Interviewer: A methionine sits in one of the target's helices, just past an arginine and a proline. What protein does it belong to, and what is the binder?

Designer: The target is a dinitrogenase iron-molybdenum cofactor biosynthesis domain-containing protein from Marinilabiliaceae, possibly just one domain of it. The binder is a 75-residue minibinder. All the structures and every gain or loss of binding are computed, with no measurement to confirm them.

Interviewer: The target reads: MKACIPIMGNNTLQKERVANDFYKAQHYCIYDFDTDASVIYSLSDTNTIYMSLSEIKKQGIQIIITPNLRPMAAKILFENEIEVYKAVGNVTKENIDHYKRGLLQDFTETMIESKKDCASQSCASCSSSDSCH

The starting binder reads: GPLRDFLEDYVDYFIVKVIMGADIEETIKEVVEGLKNHPREAIELAEEYLRDIDFKDPRVRINLYRLIEELKKVA

Predicted starting complex, target first:
Amino acid sequence: MKACIPIMGNNTLQKERVANDFYKAQHYCIYDFDTDASVIYSLSDTNTIYMSLSEIKKQGIQIIITPNLRPMAAKILFENEIEVYKAVGNVTKENIDHYKRGLLQDFTETMIESKKDCASQSCASCSSSDSCH
Amino acid sequence: GPLRDFLEDYVDYFIVKVIMGADIEETIKEVVEGLKNHPREAIELAEEYLRDIDFKDPRVRINLYRLIEELKKVA
Repeated sequence: MKACIPIMGNNTLQKERVANDFYKAQHYCIYDFDTDASVIYSLSDTNTIYMSLSEIKKQGIQIIITPNLRPMAAKILFENEIEVYKAVGNVTKENIDHYKRGLLQDFTETMIESKKDCASQSCASCSSSDSCH
Repeated sequence: GPLRDFLEDYVDYFIVKVIMGADIEETIKEVVEGLKNHPREAIELAEEYLRDIDFKDPRVRINLYRLIEELKKVA
């Protein structure tokens, strides 16, 4: 069983910092719970522009730990039985330790649906002159 | 910004569904419905992707063109 955490990619794994959004990151920590080992996966090394579902499955990732995740991206992950947890700290190892202790809140499909609805109604749509801002 | 993030969310979702081999007709219908309030901006983003990204899966380019054509119908 493996977890995937978006990272900044410029520190050691013990001090590696969590990147803010799963699909905007260029680097990922892939942690193996069976071996207690981590590897860094970098998009620049694989000629890809984002962490695809195909690659997530190929790597054997079943768990994602991230501060943020776009609603439609989350929908795909839930459809494919990948668990998603909200990161609580900015240090990768701390989030892995929190997951092991059952301290991370999981993302819910309802919470993701609410963010999608908010974005659809946001001031970015600006089809109304009222409180879009 | 928030609009671009919203558009990217849907276009990226579409690309993933194409790569997964999902039902294209149903996926286009779902994505067009989601993007119906911003069809021109969505077209522009999809065209930007086609210019800037070398997709390894040839089905992605083919179906992005199909998505653009369907978005034009609601623009």

That makes the target's methionine M72. How are replacements in the binder judged?

Designer: Each mutant is built on the incumbent, the best design so far, and compared with it. The first incumbent is the starting binder, which has no reliably predicted position on the target.

Interviewer: What is the expected binding outcome of K17S, in the binder's first helix?

Designer: Probably diminished binding. A long, positive side chain becomes a short, neutral one, but neither version docks convincingly, so I can't point to a lost contact.

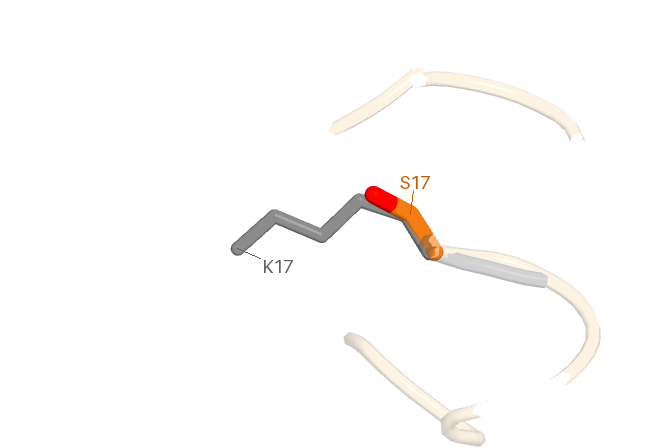
K17S, with the old binder laid onto the new pose and no target residue near enough to draw; close-ups show old side chains in gray, new ones in orange and target residues in blue. These views use one predicted model apiece and draw its polar contacts as dashes; the discussion ignores those that don't recur across predictions.

Interviewer: Would L3I with D9S, in the same helix, be a step backward?

Designer: Yes, predicted binding worsens. One replacement moves a hydrophobic branch closer to the backbone and the other removes a negative charge. The pose stays uncertain, and their effects can't be separated.

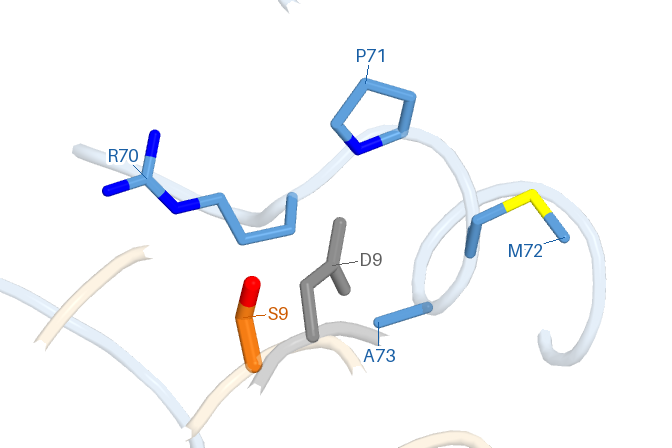
D9S with target residues R70, P71, M72 and A73.

Interviewer: Does combining D9V, Y10I and M20Y reduce the binder's affinity?

Designer: Yes, the prediction has it falling. The first helix loses an acid, gives up a ring at position 10 and gains one at 20. It also takes on two beta-branched residues, which tend to suit helices poorly, though without a settled pose that is only a possible cause.

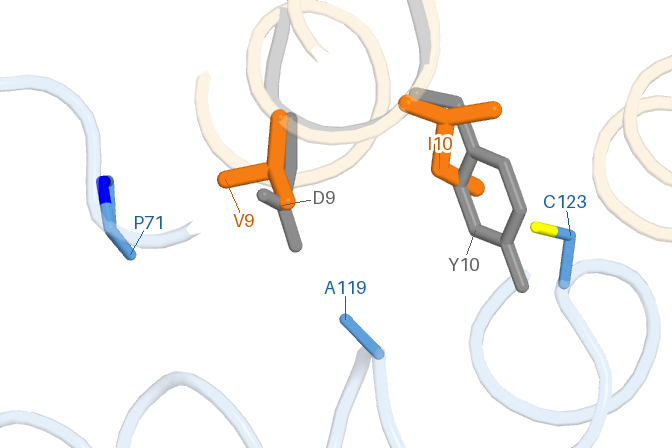
D9V and Y10I with target residues P71, A119 and C123, the old binder laid onto the new pose.

Interviewer: If E8R, D9N and Y13L were made, would binding suffer?

Designer: Yes, it is expected to. The first helix becomes more positive and trades an aromatic ring for a smaller hydrocarbon side chain. There are no dependable contacts to show which replacement matters.

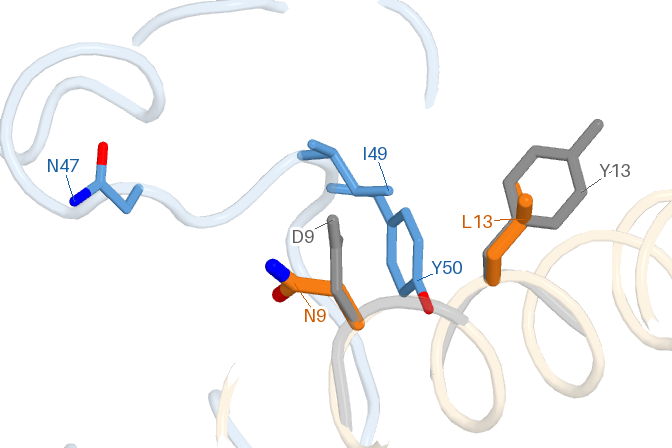
D9N and Y13L with target residues N47, I49 and Y50, the old binder laid onto the new pose.

Interviewer: Does a mutant with only D9V retain less affinity than the incumbent?

Designer: Yes, it is predicted to retain less. This time the loss belongs to position 9 alone. Valine has neither aspartate's charge nor its hydrogen-bonding side chain, although the placement is too uncertain to name a partner.

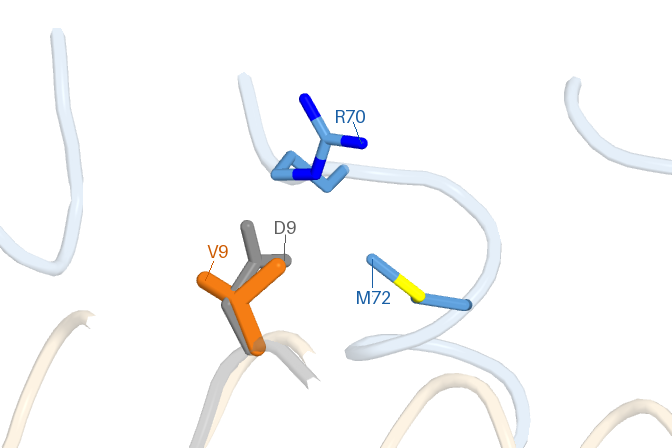
D9V with target residues R70 and M72, the old binder laid onto the new pose.

Interviewer: What verdict would you give D9W?

Designer: Unfavourable; computed binding goes down. Tryptophan offers far more surface to bury, yet the binder still doesn't settle. With both a small and a large hydrophobic side chain losing here, I infer that the position prefers its acid.

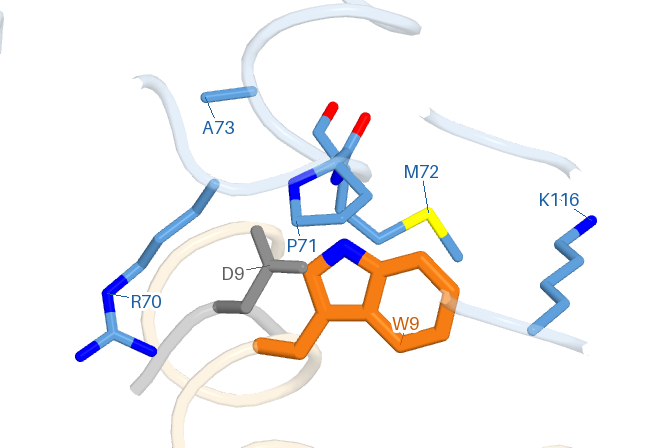
D9W with target residues R70, P71, M72, A73 and K116.

Interviewer: What do you expect from F6L, about a turn earlier in that helix?

Designer: Probably weaker binding. Leucine keeps the position hydrophobic but is smaller and lacks the flat ring. The unresolved poses can't say whether that matters for the interface or for the binder's own fold.

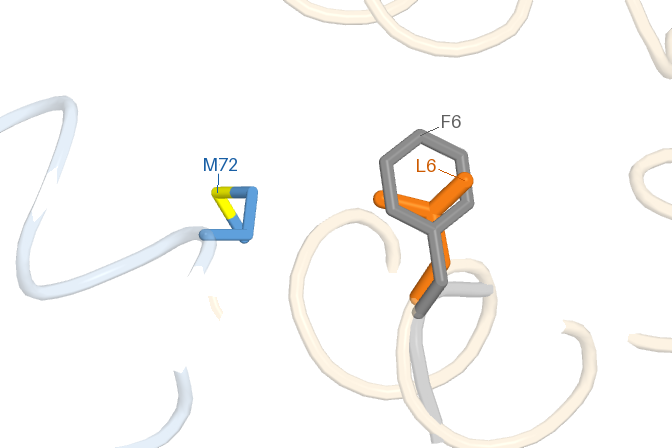
F6L with target residue M72, the old binder laid onto the new pose.

Interviewer: Would F6L together with L3F and K56L set the binder back?

Designer: Yes, in the prediction it does. The first two exchange the places of a phenylalanine and a leucine, and the third makes a loop residue hydrophobic. Adding them to F6L brings no credible docking.

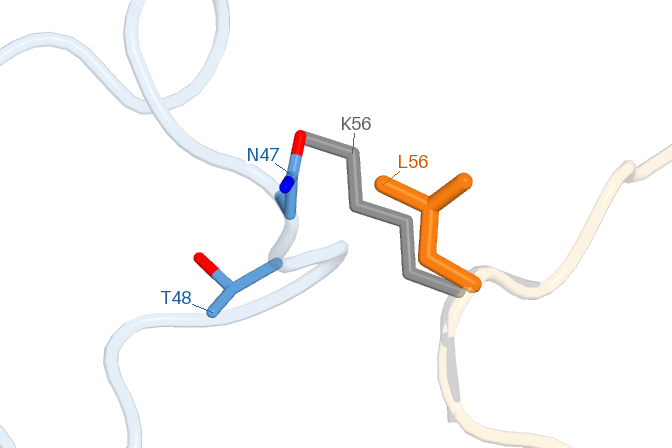
K56L with target residues N47 and T48, the old binder laid onto the new pose.

Interviewer: Does E30H, in the binder's second helix, lower affinity?

Designer: Yes, modelled affinity drops. An acid gives way to a mostly neutral ring, with no trustworthy contacts on either side to explain the result. The starting binder remains the incumbent.

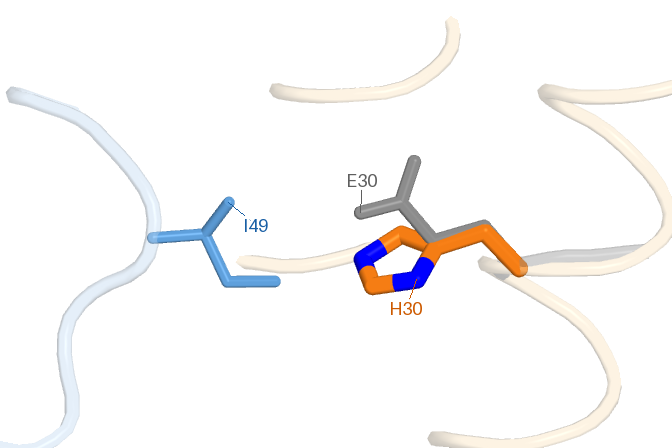
E30H with target residue I49, the old binder laid onto the new pose.

Interviewer: If D12N and I19V were made in the first helix, would binding suffer?

Designer: No, predicted binding actually improves by a large margin, and this mutant becomes the incumbent. It has a defined pose, with the binder's Y13 against the target's M72, K75 and I76, and the binder's V16 against that same isoleucine.

Yet neither N12 nor V19 touches the target consistently, so their contacts don't explain the gain. Removing a charge or trimming a methyl group may let the helix settle, but I can't credit either separately.

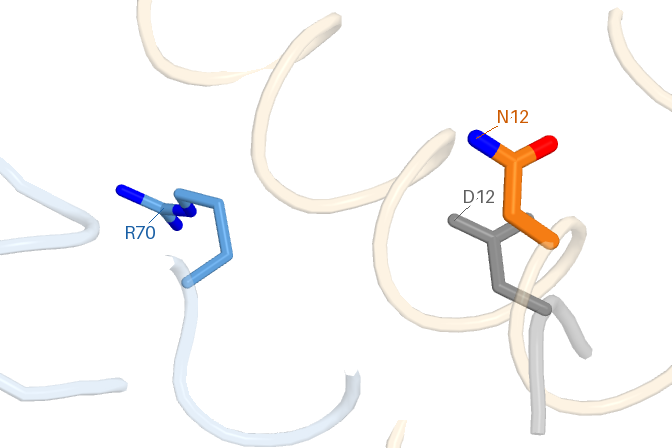
D12N with target residue R70.

Interviewer: Does a mutant with Y13W, V16M and E33A retain less affinity than this incumbent?

Designer: Yes, far less by prediction, and the defined pose is lost. Positions 13 and 16 both rest on the target's I76 in the incumbent, so enlarging both may crowd that patch. The binder's E33, in the second helix, has no lasting target contact, though its replacement could still contribute.

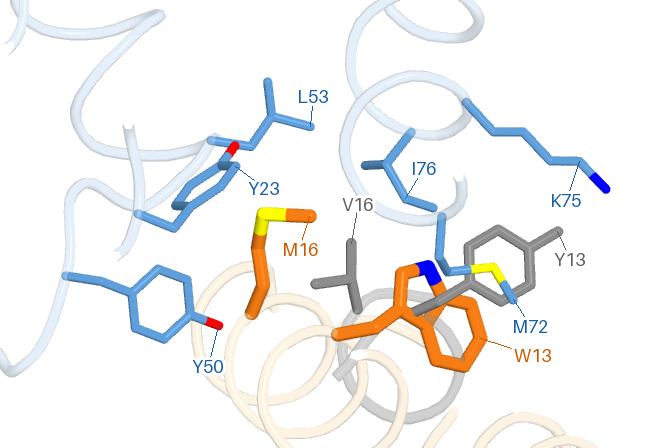
Y13W and V16M with target residues Y23, Y50, L53, M72, K75 and I76.

Interviewer: And your verdict on D5W with V16M?

Designer: Unfavourable; expected binding falls. The binder's D5 only grazes the target's K24 and R70, whereas W5 lies against R70 and P71. The binder's M16 keeps the valine's contact with the target's I76 and also reaches Y23 and Y50.

So more contact need not mean a better design. The pose shifts, perhaps to accommodate the bulk, and an acid near two positive side chains is gone. Either could be the cost.

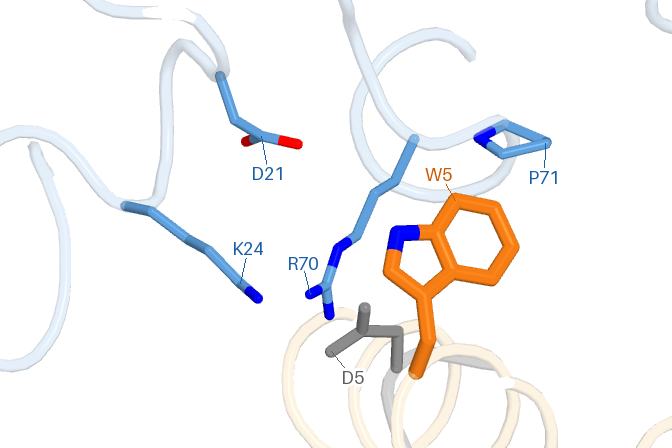
D5W with target residues D21, K24, R70 and P71.

Interviewer: What is the expected outcome of V16G, M20L and D54E together?

Designer: Probably improved binding, so all three pass into a new incumbent. The binder's G16 only brushes the target's Y50, L53 and I76. Its L20 covers the target's L53, S54 and I76, where methionine met just L53. In the binder's loop, E54 lightly touches the target's T46, while aspartate had no regular partner.

The pose moves, bringing the binder's N12 against the target's Y50 and the binder's F55 against the target's M51. Glycine usually costs helix stability, but here it may make room for a closer fit while leucine takes over at I76. That is an inference, since none of the three is isolated.

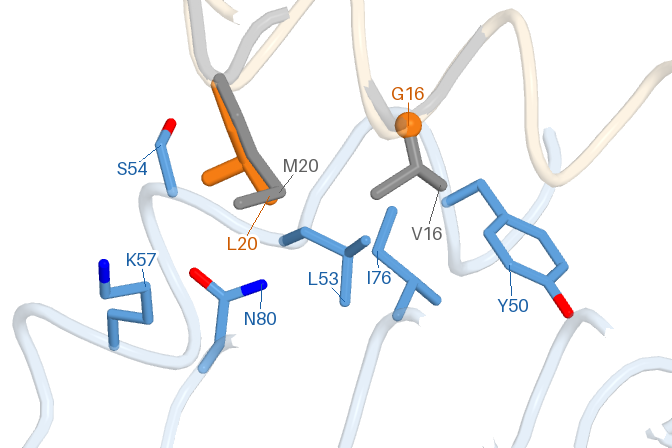
M20L and V16G with target residues Y50, L53, S54, K57, I76 and N80, the old binder laid onto the new pose.

Interviewer: Would F6I with Y13E be a step backward?

Designer: Yes, a large one in predicted binding, and the docking becomes unreliable. In the incumbent, the binder's F6 rests on the target's C123, and its Y13 spans the target's M72, K75 and I76. Glutamate might seem to suit that lysine, but it puts a charge against two hydrophobic side chains. I suspect the lost tyrosine ring, though the phenylalanine goes at the same time.

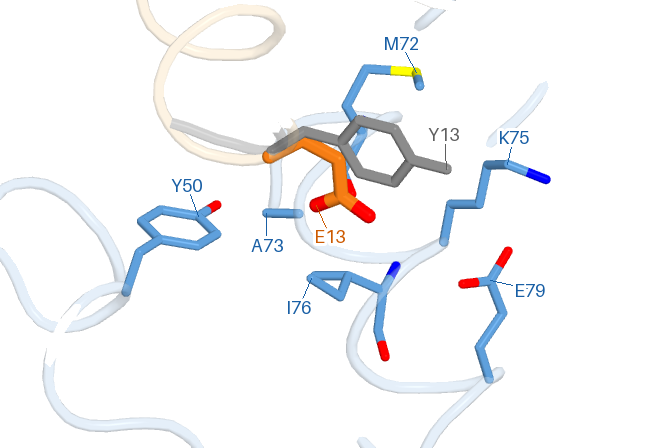
Y13E with target residues Y50, M72, A73, K75, I76 and E79, the mutant laid onto the earlier design's pose.

Interviewer: Does I53K, in the binder's loop, reduce affinity?

Designer: No, it raises predicted affinity and is carried into the incumbent. Isoleucine lies against the target's T46 and M51; lysine keeps both and adds T48. Next door, the binder's E54 now nestles against the target's T46, and their backbones share a hydrogen bond.

This single replacement earns the credit. Lysine's hydrocarbon stem can probably still cover the methionine, while its flexibility and charged tip may better suit this polar target loop.

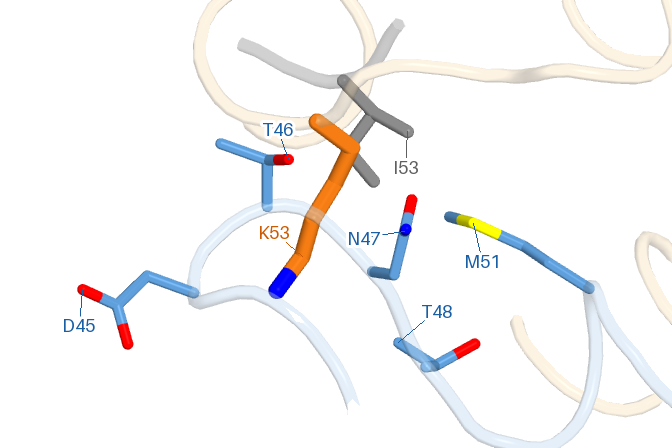
I53K with target residues D45, T46, N47, T48 and M51.

Interviewer: If D9L and L20M were made, would binding suffer?

Designer: Yes, severely in the prediction, and no stable placement remains. In the incumbent, the binder's D9 sits against the target's R70 and M72, forms a salt bridge with R70, and hydrogen-bonds to the backbone of M72 and A73. Backbone NH groups at the start of a helix suit a carboxylate, and leucine can supply none of these polar bonds.

L20M also undoes the leucine that covers the target's L53, S54 and I76. The blame can't be divided, but methionine is compatible with a defined pose in an earlier incumbent, and every mutant lacking D9 loses, so I suspect D9L more.

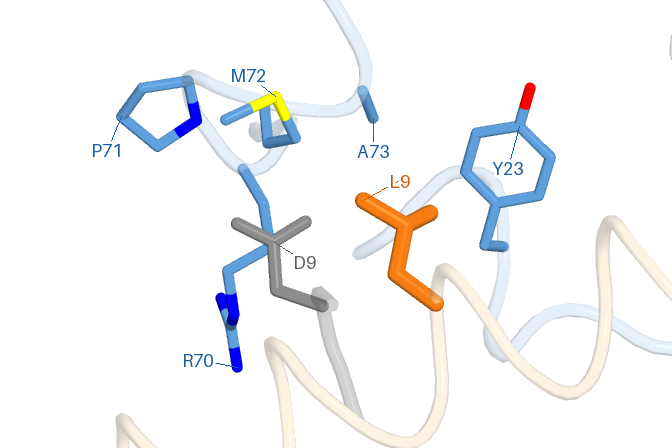
D9L with target residues Y23, R70, P71, M72 and A73.

Interviewer: Which design is best overall?

Designer: The one carrying D12N, V16G, I19V, M20L, I53K and D54E. Its predicted binding is far better than the start's, and its modelled interface is confident.

Its sequence is: GPLRDFLEDYVNYFIGKVVLGADIEETIKEVVEGLKNHPREAIELAEEYLRDKEFKDPRVRINLYRLIEELKKVA

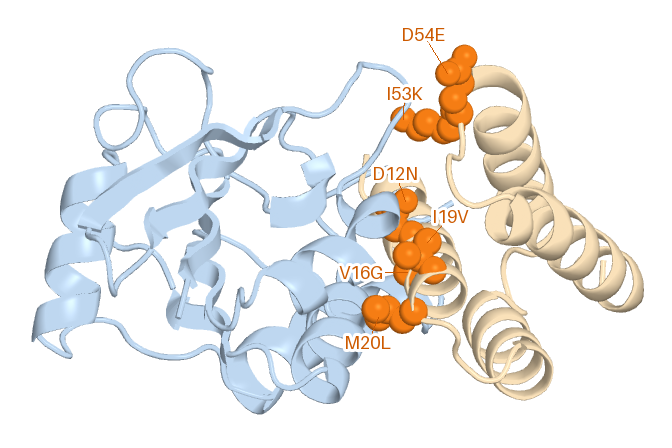
The whole final complex, with the target pale blue, the binder pale orange and side chains that differ from the start as orange spheres.

Interviewer: What does this target want from a binder?

Designer: The predictions favor a helix anchored by an aspartate at binder position 9, facing the target's R70 and the backbone of M72 and A73. They favor aromatic rings nearby: the binder's Y13 across the target's M72, K75 and I76, with Y10 also on M72 and F6 now on the target's A119.

Further along, they favor a tiny residue at 16 combined with leucine at 20, over the target's L53, S54 and I76. The binder's N12 and I15 meet the target's Y50, and its V19 meets the target's M51 and S54. In the binder's loop, a long, flexible K53 joins E54 and F55 against the target's T46, T48 and M51.

Salt bridges complete the model, from the binder's D5, K17 and E30 to the target's K24, E79 and K75 respectively, and every mutant giving up one of those charges fares worse. The predictions argue against losing the acid at 9, changing the rings at 6 and 13, or adding bulk at 5 and 16, though much of that evidence comes from combined replacements or uncertain poses.